Designing a helical minibinder against a rubrerythrin-domain protein

The site poses a problem of mixed chemistry: a long stretch of helical surface where leucines, aromatic rings and a methionine lie among acidic side chains. A binder has to cover the nonpolar patches while accommodating the charges beside them. The target is a rubrerythrin diiron-binding domain-containing protein from the PVC group of bacteria. All structures and binding effects described here come from calculation, and none has been measured.

Target sequence: MPFDQTKDVLNHARKFHHRLSEFYEDLKDSADMERTRALLDYLSRHEQYLEDCLEEFQQDVDKNVLDSYFQYGSDASKLSGISDFEIKDDMEIEDVVAAAMHFDACLIKFYREIAQKAHTAKVREVFENLLVMEEHEQIELSKTTLELGLVETGHRE

Starting binder: DDDDDEEIEEIYEKSLSKLNEVYDETIKELKKKKKKGEVSSDQILFVRFRFNRPKPKLYLIYLLALL

The 67-residue binder lays its second helix along the site and serves as the initial running best.

In round 1, Arg48Gln is predicted to be severely damaging. The binder's Arg48 lies against target Cys53 and forms salt bridges with target Glu56 and Asp60, whereas the variant cannot be placed reliably on the target. Glutamine is shorter and neutral, so the likely cause is the loss of a positive charge that reaches this acidic patch.

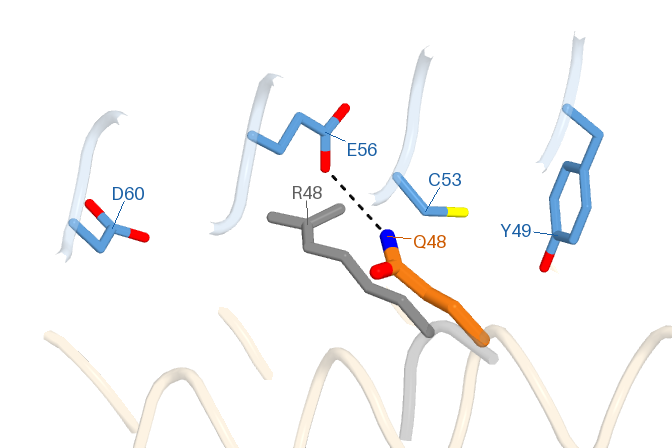
Arg48Gln near target Tyr49, Cys53, Glu56 and Asp60, with the old side chain gray, the new one orange and target residues blue. The close-ups each come from a single predicted structure, whose polar contacts are dashed; only those that persist from model to model count as bonds in the text.

Round 2, Lys57His + Tyr59Ser, ranks far worse. The binder's Lys57 pairs with target Glu140 and Glu147 and touches Thr144, while its Tyr59 rests on target Asp41 and Arg45, hydrogen-bonding to the latter. No dependable binding mode emerges for the variant. Histidine is mostly uncharged and serine has little surface to bury, but either change could be responsible.

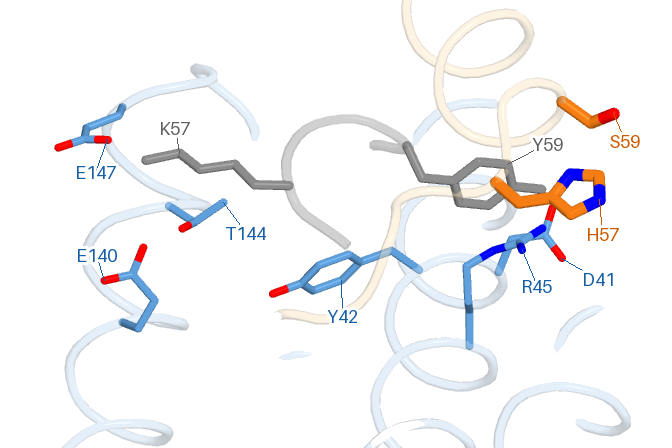
Lys57His + Tyr59Ser laid onto the earlier pose, with target Asp41, Tyr42, Arg45, Glu140, Thr144 and Glu147.

Leu64Ala, in round 3, is strongly disfavored by the calculation. The binder's Leu64 nestles against target Arg35, Leu148 and Leu150, and with alanine the placement of the binder becomes uncertain. A methyl group probably cannot span this largely nonpolar patch. The starting design remains the running best.

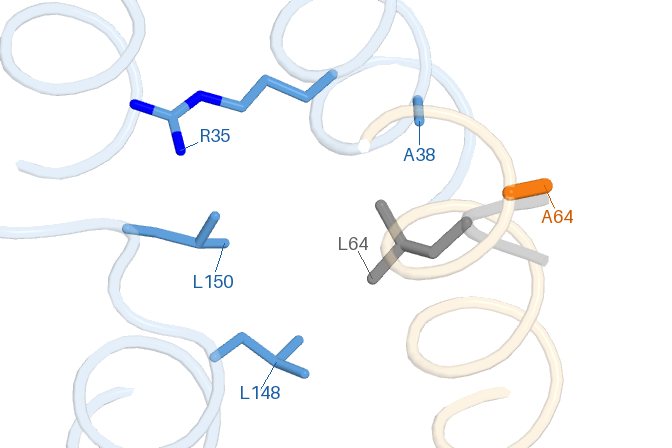
Leu64Ala with target Arg35, Ala38, Leu148 and Leu150.

Round 4 makes Pro56Leu, which is expected to enhance affinity. Proline touches target Tyr42, His46 and Tyr49; leucine keeps the first two and exchanges Tyr49 for Arg45. Elsewhere, the binder's Arg48 backbone gains a hydrogen bond to target Tyr49, and its Tyr59 gains one to target Asp41. Binder Leu45, Lys55 and Lys57 lose contact with target Leu130, Tyr49 and Glu140, respectively. Leucine restores the backbone NH that proline lacks and offers more nonpolar surface, so a more regular, better-seated helix is a plausible explanation. This becomes the running best.

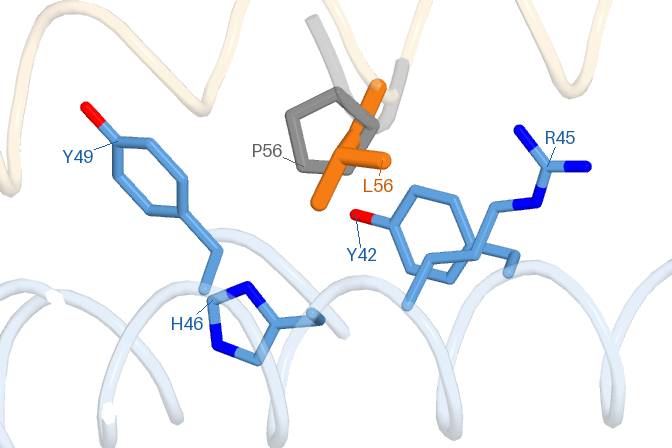
Pro56Leu with target Tyr42, Arg45, His46 and Tyr49.

In round 5, Leu63Phe ranks worse. The ring keeps leucine's contact with target Ala38 and adds Glu34, and the binder's Lys31 gains a salt bridge to target Glu56. However, binder Tyr59 loses its hydrogen bond to target Arg45, and binder Leu64 leaves target Arg35. The rigid ring may be displacing its neighbors at a cost greater than its new contacts repay. Leucine stays.

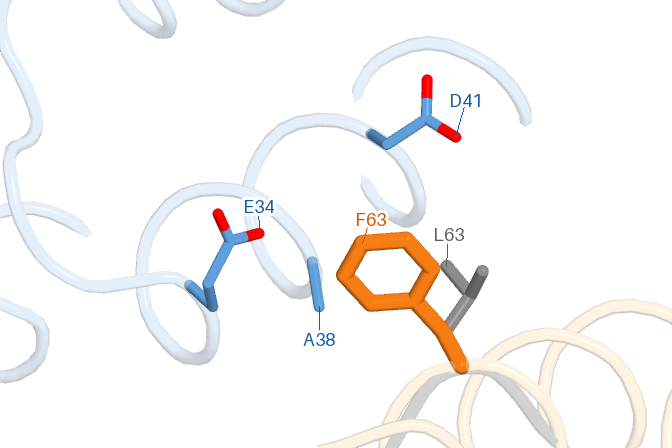
Leu63Phe with target Glu34, Ala38 and Asp41.

Asp42Gln, in round 6, is predicted to be tolerated, with no clear gain. The binder's aspartate touches target Phe57, hydrogen-bonds to Asn129 and sits near the like charge of Glu125. Glutamine keeps both contacts and also lies against target Glu125 and Val126. Removing the charge repulsion apparently is not enough by itself, and the substitution is not kept.

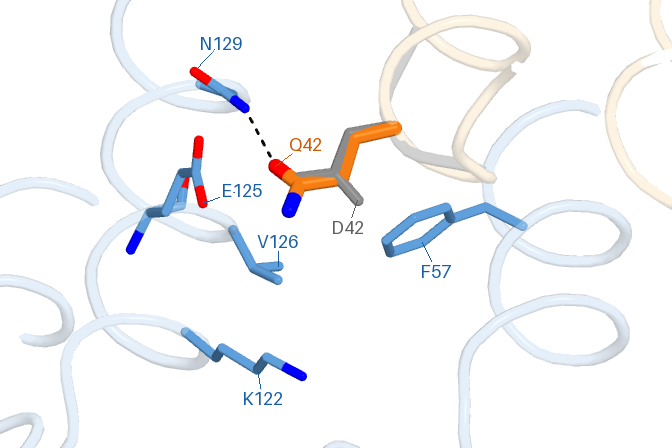
Asp42Gln with target Phe57, Lys122, Glu125, Val126 and Asn129.

The calculation heavily disfavors round 7, Leu45Gln + Phe46Leu. The binder's Leu45 sits among target Cys53, Phe57 and Met133, and its Phe46 covers target Asn129 and Met133. The variant has no trustworthy docked structure. An amide in a greasy pocket is a likely liability, but the smaller side chain next door could also contribute.

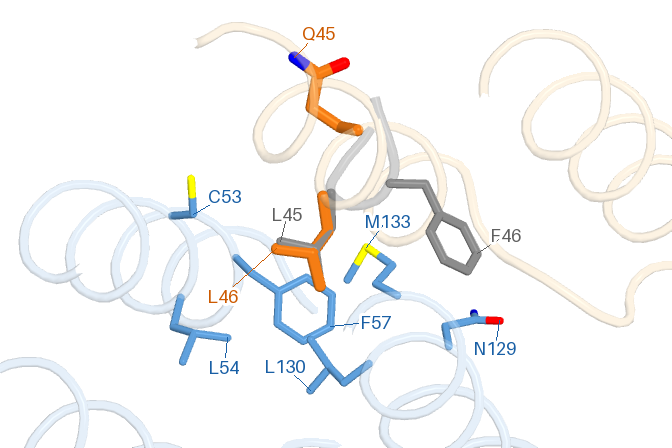
Leu45Gln + Phe46Leu with target Cys53, Leu54, Phe57, Asn129, Leu130 and Met133.

Round 8, Leu45Ile + Lys57Gly, is expected to reduce affinity sharply, and its binding mode is unresolved. Isoleucine remains hydrophobic but branches closer to the backbone, which may alter the fit against target Cys53, Phe57 and Met133. Glycine cannot make lysine's salt bridge to target Glu147 and tends to loosen helices. The two effects cannot be separated.

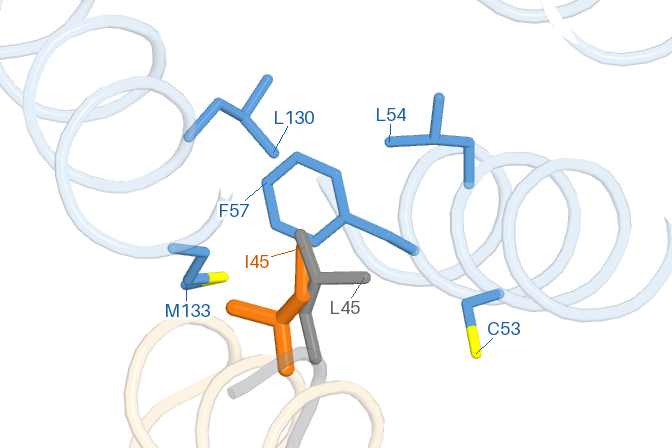
Leu45Ile with target Cys53, Leu54, Phe57, Leu130 and Met133.

In round 9, Ile61Val ranks about level with the running best. Both side chains touch target Leu148, so isoleucine's extra carbon seems to add little. The design keeps isoleucine.

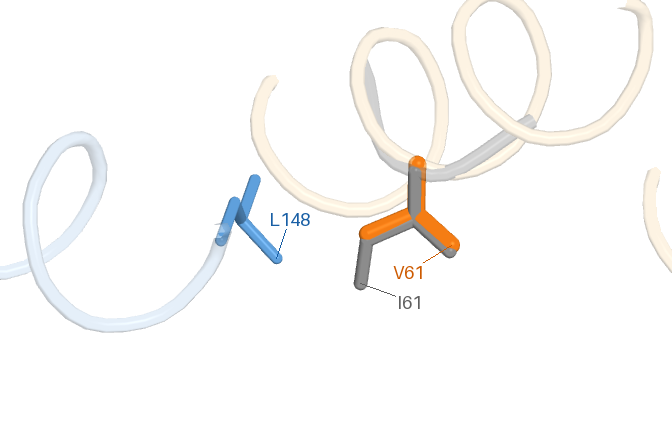
Ile61Val beside target Leu148.

Leu45Arg + Tyr59Gln, in round 10, is predicted to be very damaging, and the model cannot settle on a complex. Arginine brings a charge to the nonpolar pocket at target Cys53, Phe57 and Met133. Glutamine replaces a tyrosine that both leans on and hydrogen-bonds to target Asp41 and Arg45. Each replacement of binder Leu45 so far has fared badly, though always alongside another substitution, so its importance remains an inference.

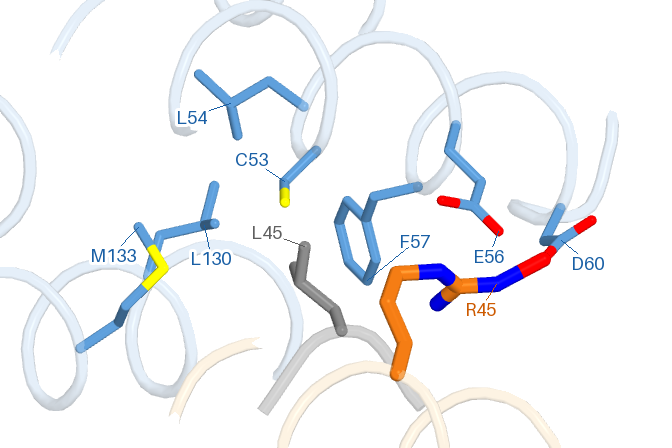
Leu45Arg with target Cys53, Leu54, Glu56, Phe57, Asp60, Leu130 and Met133.

Round 11, Asp42Met, is favored by the calculation. Methionine gives up aspartate's hydrogen bond to target Asn129 and instead lies against target Phe57, Val126 and Asn129, with no charge to oppose Glu125. Glutamine also removed the charge and reached Val126, yet brought no gain. The difference therefore probably comes from covering this patch with a flexible, nonpolar side chain. Met42 joins Leu56 in the running best.

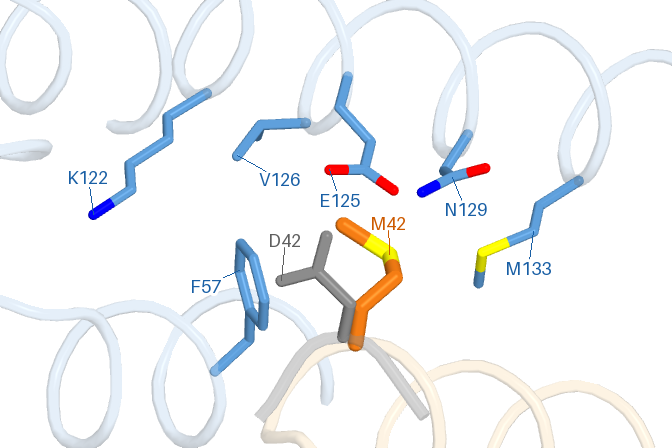
Asp42Met with target Phe57, Lys122, Glu125, Val126, Asn129 and Met133.

In round 12, Glu9Leu + Asn52Ala leaves the ranking essentially unchanged. Binder position 9, on the first helix, makes no persistent target contact in either form. At binder position 52, alanine still touches target Tyr49 but loses asparagine's hydrogen bond to His46. That bond seems dispensable, unless the two changes offset each other. Neither is carried forward.

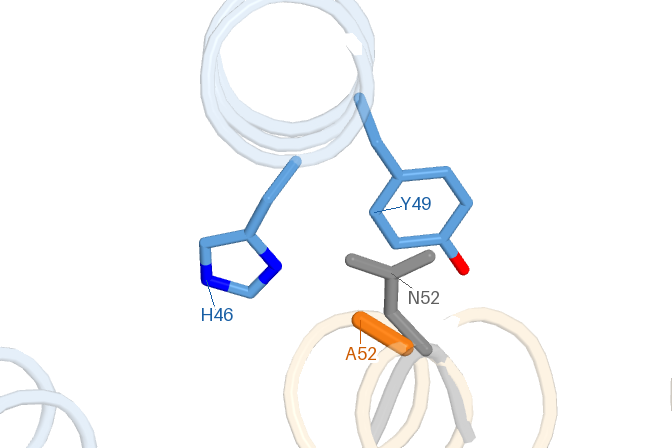
Asn52Ala with target His46 and Tyr49.

Round 13, Tyr59Phe + Leu67Gln, is predicted to be advantageous. Without its hydroxyl, the binder's ring trades hydrogen bonds and contacts with target Asp41 and Arg45 for a more nonpolar setting against Ala38, Leu39 and Tyr42. At the binder's terminus, leucine touches target Glu34 and Arg35, whereas glutamine has no lasting partner.

The rest of the interface adjusts too. Binder Lys34 gains a salt bridge to target Asp60, binder Ser41 moves its hydrogen bond from that residue's backbone to its side chain, and binder Asn52 settles against target His46. The binder's Arg48 loses its backbone bond to target Tyr49, and its Phe49 leaves target Cys53. Better burial of the ring is an attractive explanation, but neither substitution is tested alone. Both enter the running best.

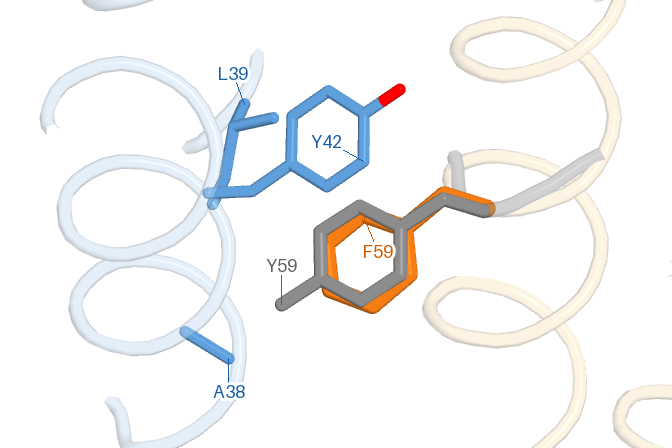
Tyr59Phe with target Ala38, Leu39 and Tyr42, the old binder laid onto the new pose.

Lys57Arg, in round 14, ranks much the same. Arginine preserves the contact with target Thr144 and the salt bridge to Glu147, while binder Leu60 loses touch with target Leu148. Either long, positive side chain appears to serve, and lysine is retained.

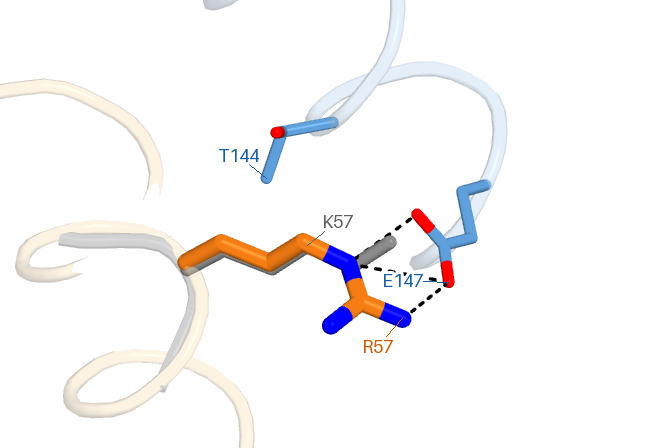
Lys57Arg with target Thr144 and Glu147.

In round 15, Gly37Ala is neither favored nor disfavored. This position lies in the loop between the binder's helices, and neither residue steadily engages the target. Glycine stays.

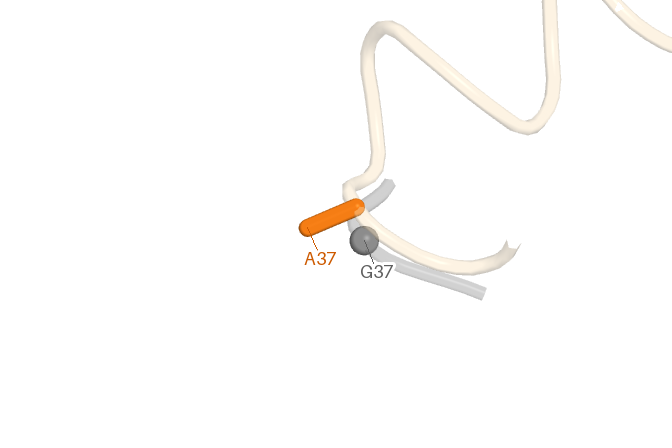
Gly37Ala, with no target residue close enough to be drawn.

Round 16, Asp3Glu, is predicted to be tolerated without benefit. It lengthens an acidic side chain on the binder's first helix, with no regular target contact before or after, and is not adopted.

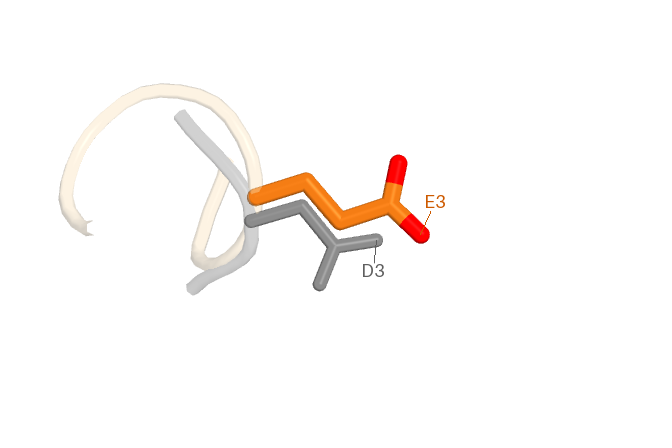
Asp3Glu, with no target residue near enough to appear.

The best design overall is that of round 13, carrying Asp42Met + Pro56Leu + Tyr59Phe + Leu67Gln. It ranks far better than the start, and its interface is predicted with confidence.

Final binder: DDDDDEEIEEIYEKSLSKLNEVYDETIKELKKKKKKGEVSSMQILFVRFRFNRPKLKLFLIYLLALQ

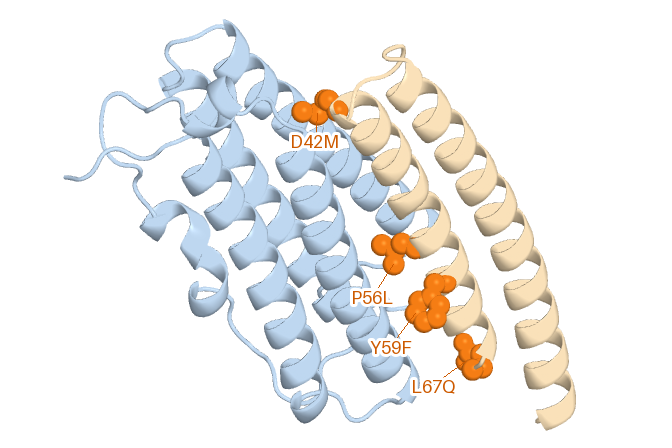
The final complex, with the target pale blue, the binder pale orange and side chains that differ from the start as orange spheres.

For this target, the predictions favor a helix with hydrophobic contacts at both ends, supported by long, positive side chains. At one end, binder Met42, Leu45 and Phe46 cover the patch around target Phe57 and Met133, with methionine preferred to aspartate or glutamine at position 42. In the middle, binder position 56 favors leucine over proline against target Tyr42. At the other end, binder Phe59, Leu60, Leu63 and Leu64 cover the surface around target Leu39, Leu148 and Leu150, although the evidence for Phe59 is shared with Gln67.

Among the charges, binder Arg48 meets target Glu56, and lysine or arginine at binder position 57 meets target Glu147. Binder Arg53 pairs with target Asp104 and Glu137, though it, like Leu60, is never varied. The calculations argue against replacing the binder's Arg48 with glutamine, trimming its Leu64 to alanine or enlarging its Leu63 to phenylalanine. On the weaker evidence of paired substitutions, they also favor keeping leucine at binder position 45, a positive charge at 57 and an aromatic ring at 59.